The target was a glycosyltransferase from Klebsiella.

Target sequence: MHYHRFYFKQVLGDEMTTSTDIKSTPSLAIVVPCYNEQEAFPFCLEKLSNVLNSLIARNKINNNSYLLFVDDGSRDNTWAQIKDASTAYHYVRGIKLSR

Starting minibinder sequence: DERSGVLRLRYLAEIGGRRVPIESVAAPRVRDGRRSFTLRLPPSLVPSLALMSEEELERFVESVVEVLSRAAQ

All structures and binding effects described here were predicted by computation, and none was measured.

The mutation E58P probably loosened binding relative to the starting design, which served as the first reference. In the binder's second helix, Glu58 had touched target Val51 and Leu55, hydrogen-bonded to Ser54 and formed a salt bridge with Arg58. Proline kept only the Val51 contact, and the binder shifted, losing hydrogen bonds to target Lys47 and Asn50. Proline also lacks a backbone NH, so it may have strained the helix.

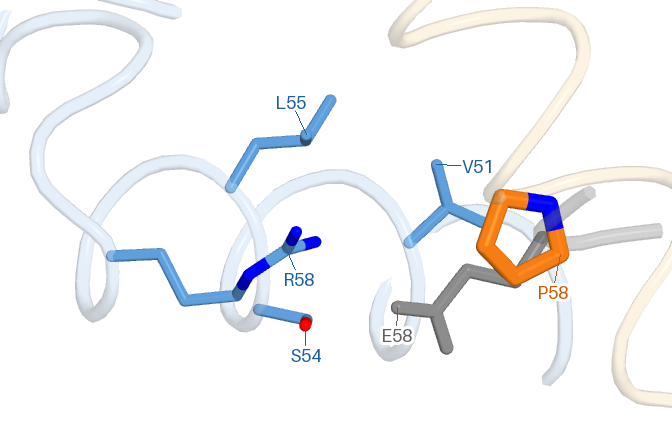
E58P near target Val51, Ser54, Leu55 and Arg58, with the old side chain in gray, the new one in orange and target residues in blue. The close-ups each come from a single predicted structure, whose polar contacts are dashed; the discussion ignores those that don't recur across predictions.

Changing the binder by L39F impaired predicted binding. Leu39, in the binder's third strand, made backbone hydrogen bonds to target Ala29 and Val31. Phenylalanine preserved these and reached target Ile30, but the binder moved, giving up its Ser36 hydrogen bond to target Ser27 and its packing of Leu41 on target Leu48. The ring's bulk apparently cost more than its new contact repaid.

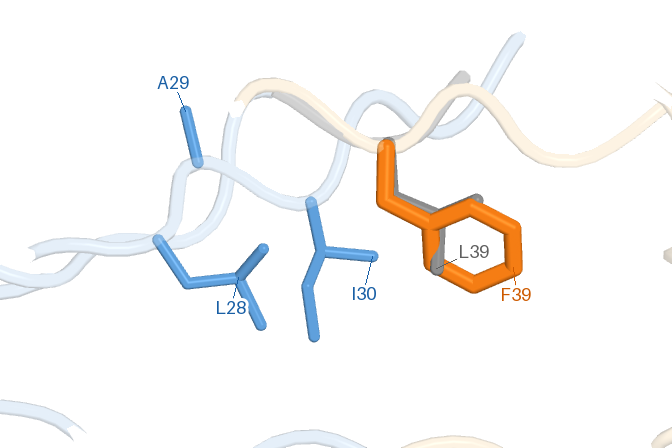
L39F beside target Leu28, Ala29 and Ile30.

Predicted affinity was compromised by R35N. In the same strand, binder Arg35 had rested against target Pro26. Asparagine maintained the backbone pairing with target Ser27 but no longer touched the proline, suggesting that arginine's length helped to seat this end of the strand.

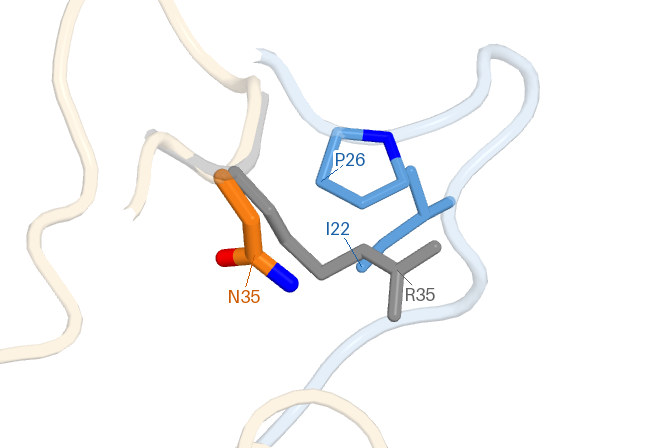
R35N near target Ile22 and Pro26, with the old binder laid onto the new pose.

The Q73N design was likely on par with the reference. Neither amide at the binder's C-terminus made a lasting contact with the target, which probably explains why shortening it mattered little. The mutation was not kept.

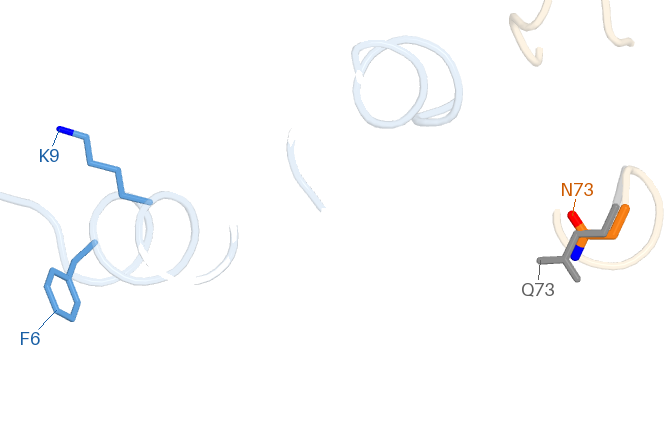
Q73N with target Phe6 and Lys9.

In the modelled complex, the V61I design bound more favorably and became the new reference. Val61, in the binder's second helix, had packed against target Val51 and Leu55. Isoleucine held both and also reached target Ile30, while binder Glu54 came against target Lys47. The extra carbon plausibly filled spare room between the target's helix and strand.

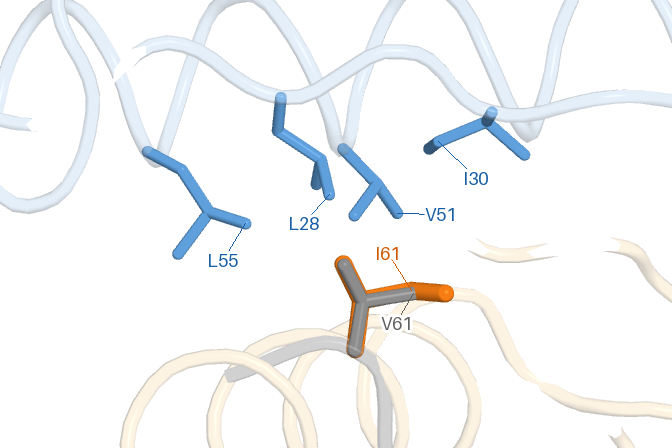
V61I among target Leu28, Ile30, Val51 and Leu55.

With L41I, binding was probably far looser than in the reference. Leu41, in the loop following the binder's third strand, lay against target Ile30 and Leu48 and made a backbone hydrogen bond to Val31. Isoleucine traded Leu48 for Val32, and the shifted binder lost packing on target Leu28, Val31 and Cys44. The two side chains are isomers, so shape was the likely problem, since isoleucine branches closer to the backbone.

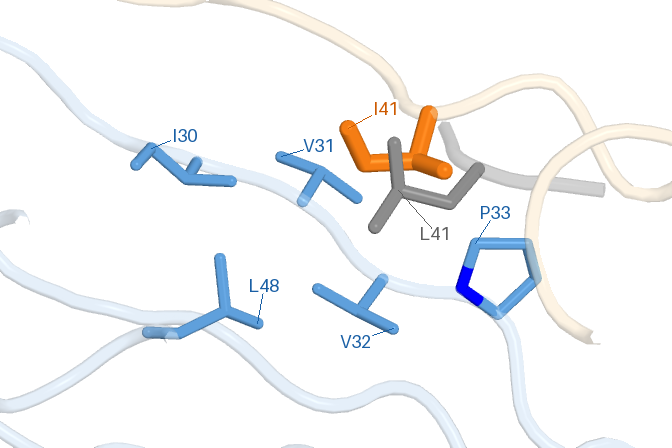
L41I with target Ile30, Val31, Val32, Pro33 and Leu48.

The mutation L41Y severely impaired predicted binding. The binder could no longer be placed with confidence, so its new contacts were unknown. A large ring with a hydroxyl group may not have fitted the nonpolar space that leucine occupied between target Ile30 and Leu48.

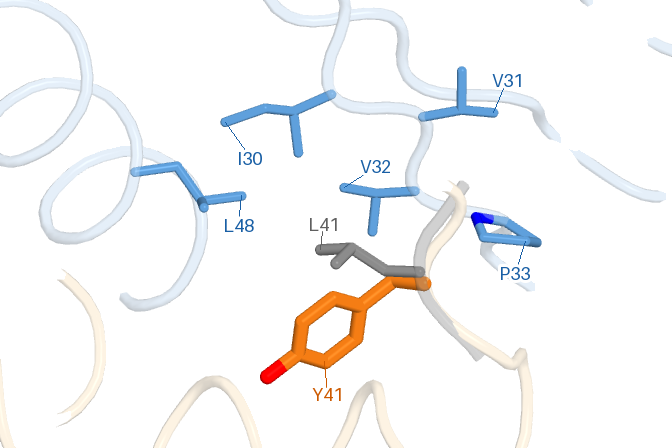
L41Y with target Ile30, Val31, Val32, Pro33 and Leu48.

Predicted affinity fell sharply when R35N was introduced into the V61I reference. Here binder Arg35 not only touched target Pro26 but also hydrogen-bonded to the backbone of Ser24. Asparagine did neither, and packing on target Leu28 by binder Phe37 was lost too. The additional hydrogen bond at stake might explain why the penalty was larger than before.

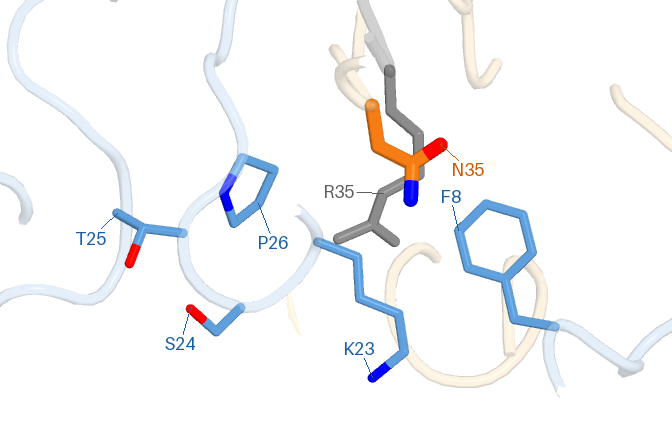
R35N with target Phe8, Lys23, Ser24, Thr25 and Pro26.

The P43V design was likely about as good a binder as the reference and was not retained. Valine, in the binder's first helix, touched target Pro33 just as proline had. The binder shifted, gaining contact with target Ala40 while losing some with Lys47 and Leu48, and these changes may have cancelled out.

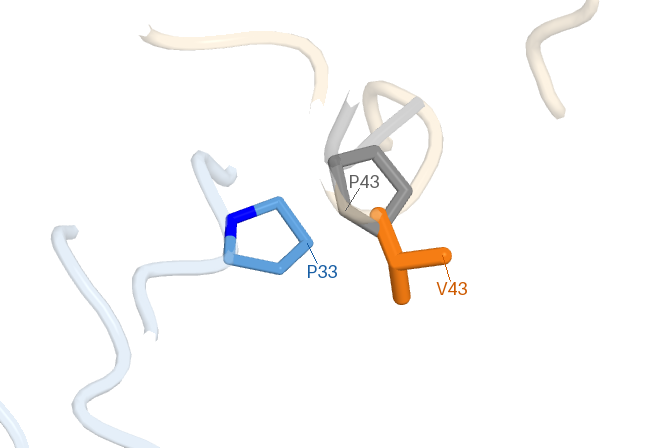
P43V against target Pro33.

In simulation, the L41Q design bound far less favorably than the reference. No reliable binding arrangement emerged. Glutamine would have put a polar amide where leucine met target Ile30 and Leu48, nonpolar side chains that cannot satisfy its hydrogen bonds.

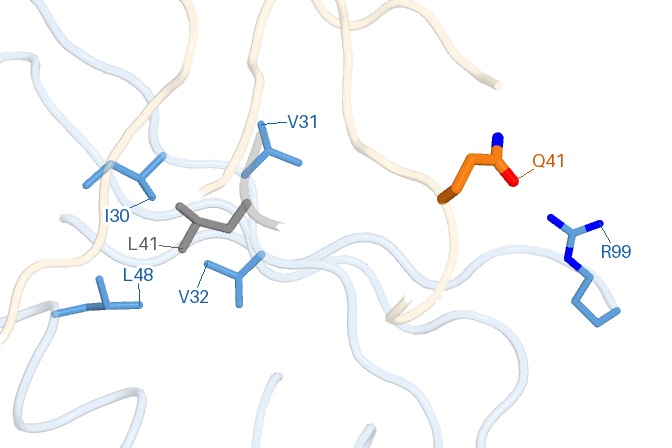
L41Q with target Ile30, Val31, Val32, Leu48 and Arg99, the variant being laid onto the earlier design's pose.

The mutation F37L probably made binding much looser. Phe37, in the binder's third strand, spanned target Pro26 and Leu28. Leucine kept the Pro26 contact and the backbone bonds to target Ser27 and Ala29, but fell short of Leu28. Although binder Val65 now touched that residue, it seemingly could not replace the broad aromatic ring.

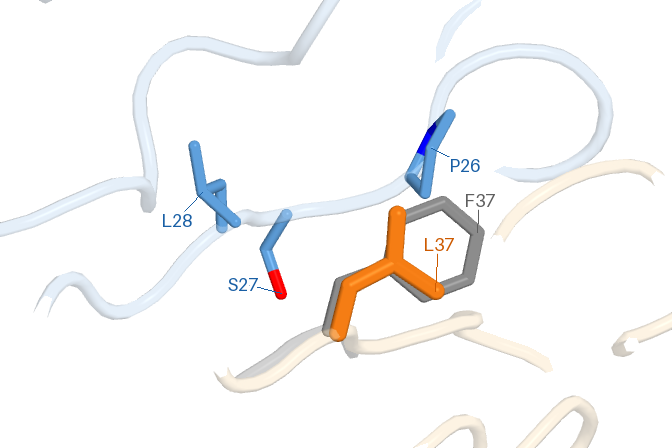
F37L beside target Pro26, Ser27 and Leu28.

Changing the binder by E62Q had no net effect on predicted binding, and the reference stood. Glu62, in the second helix, touched target Leu55 and formed salt bridges with Arg58 and Lys60. Glutamine preserved the packing and hydrogen-bonded to target Arg58. The charge thus appeared dispensable, as is common for ion pairs that compete with water.

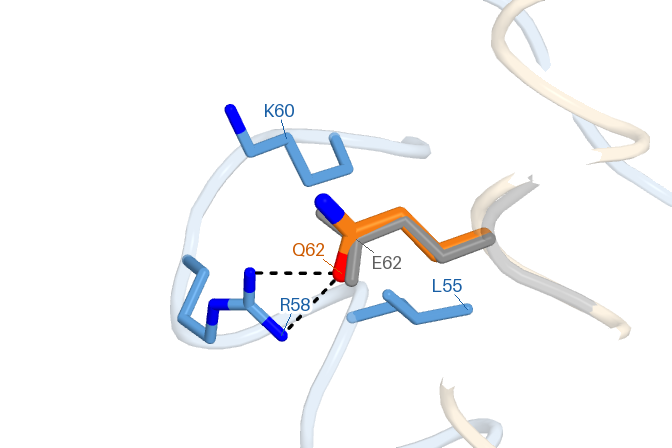
E62Q near target Leu55, Arg58 and Lys60, with the old binder laid onto the new pose.

Predicted affinity improved with A50R, which joined V61I in the new reference. Ala50, in the binder's first helix, had offered only a backbone hydrogen bond to target Lys47. Arginine retained it and also lay against target Phe43, with no other contacts changing. Arginine's long chain and flat guanidinium group suit aromatic surfaces, and this added packing probably accounted for the gain.

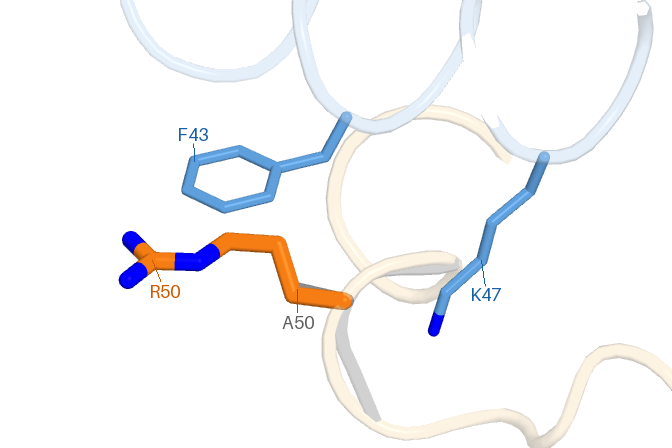
A50R with target Phe43 and Lys47.

Placed in the V61I+A50R reference, L41I again gave what was likely a much poorer binder. Isoleucine once more exchanged target Leu48 for Val32, but this time the rest of the interface stayed intact. That pointed to the local fit of binder residue 41 as the cause.

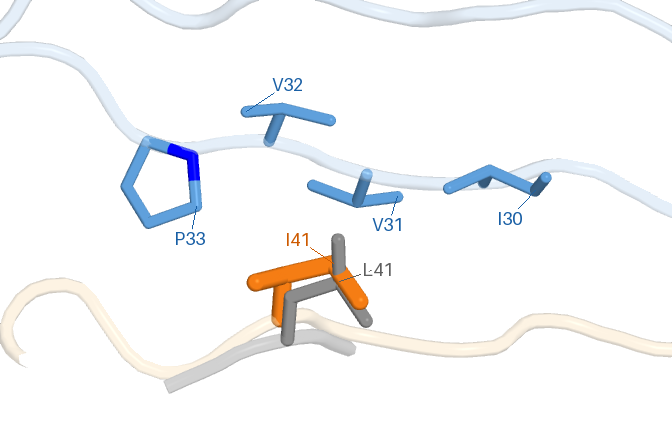
L41I with target Ile30, Val31, Val32 and Pro33, the old binder being laid onto the new pose.

In the computed complex, the S36A design bound less favorably than the reference. Ser36, in the binder's third strand, hydrogen-bonded to target Ser27, whereas alanine only grazed it. The missing hydroxyl had probably reinforced the pairing of the strands.

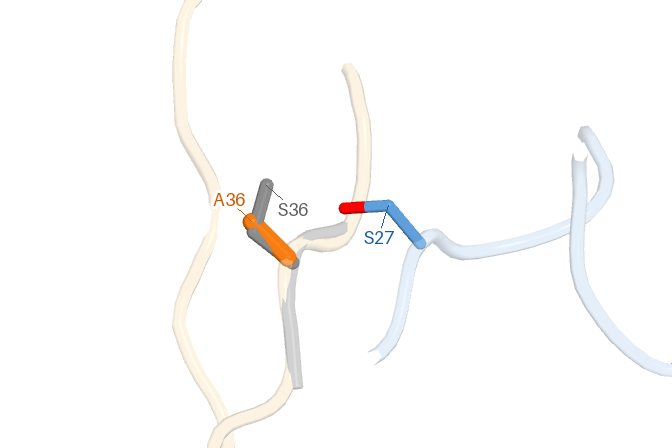
S36A beside target Ser27, with the old binder laid onto the new pose.

With R35E, binding was probably far weaker than in the reference. Glutamate still touched target Pro26 and paired with Ser27, but the hydrogen bond to the Ser24 backbone disappeared. A carboxylate cannot donate to a backbone carbonyl as arginine can. Together with the asparagine designs, this suggested that binder position 35 needed both reach and a hydrogen-bond donor.

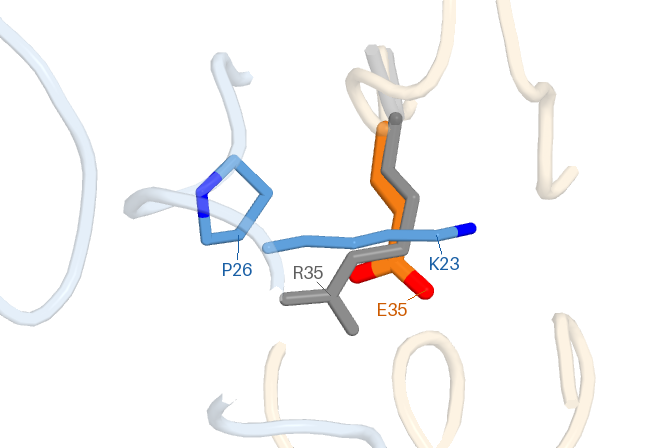
R35E near target Lys23 and Pro26, with the old binder laid onto the new pose.

The mutation L49Y greatly impaired predicted binding. Leu49, in the binder's first helix, packed against target Cys44 and Leu48. Tyrosine kept Cys44 and the backbone bond to target Lys47 but lost Leu48, and binder Val46 came away from Cys44. New contacts elsewhere with target Ala40 and Leu28 did not compensate, perhaps because the ring was too bulky to settle against the target helix.

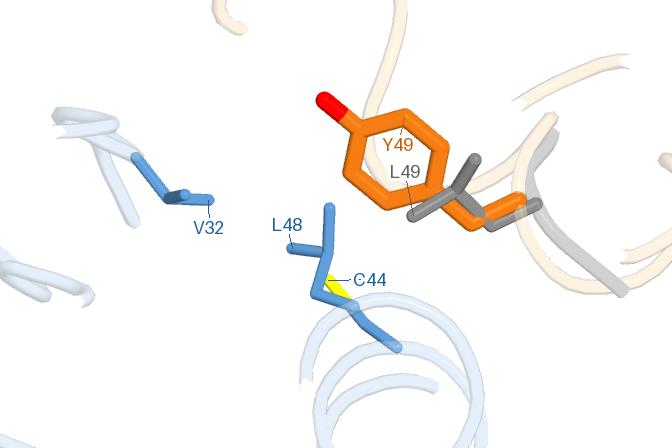
L49Y with target Val32, Cys44 and Leu48.

The best design overall was V61I+A50R, which had a confidently modelled interface and was predicted to bind far better than the starting design.

Final sequence: DERSGVLRLRYLAEIGGRRVPIESVAAPRVRDGRRSFTLRLPPSLVPSLRLMSEEELERFIESVVEVLSRAAQ

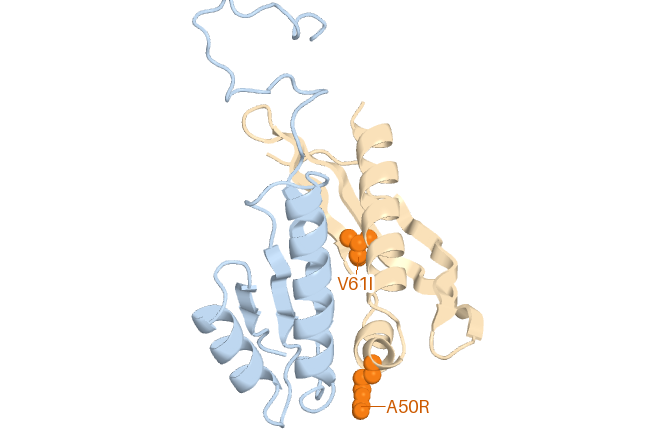
The whole final complex, with the target in pale blue, the binder in pale orange and the side chains that differ from the start as orange spheres.

The predictions favored a binder that paired its third strand with target Ser27, Ala29 and Val31 and covered the neighboring nonpolar surface with closely fitting side chains. Along that strand, they favored a long hydrogen-bond donor at binder position 35 (arginine), a hydroxyl at 36, an aromatic ring at 37 and leucine rather than phenylalanine at 39. Binder Leu41 and Leu49, both against target Leu48, tolerated none of the replacements tried. Gains came from extending side chains onto nearby target surface: binder Ile61 to target Ile30, and binder Arg50 to target Phe43. Glutamate was preferred to proline at binder position 58, while positions 43, 62 and 73 each accepted the one alternative tested. The changes to avoid were proline in the second helix, shorter or acidic residues at 35, smaller ones at 36 and 37, aromatic rings at 39, 41 and 49, and polar or beta-branched side chains at 41.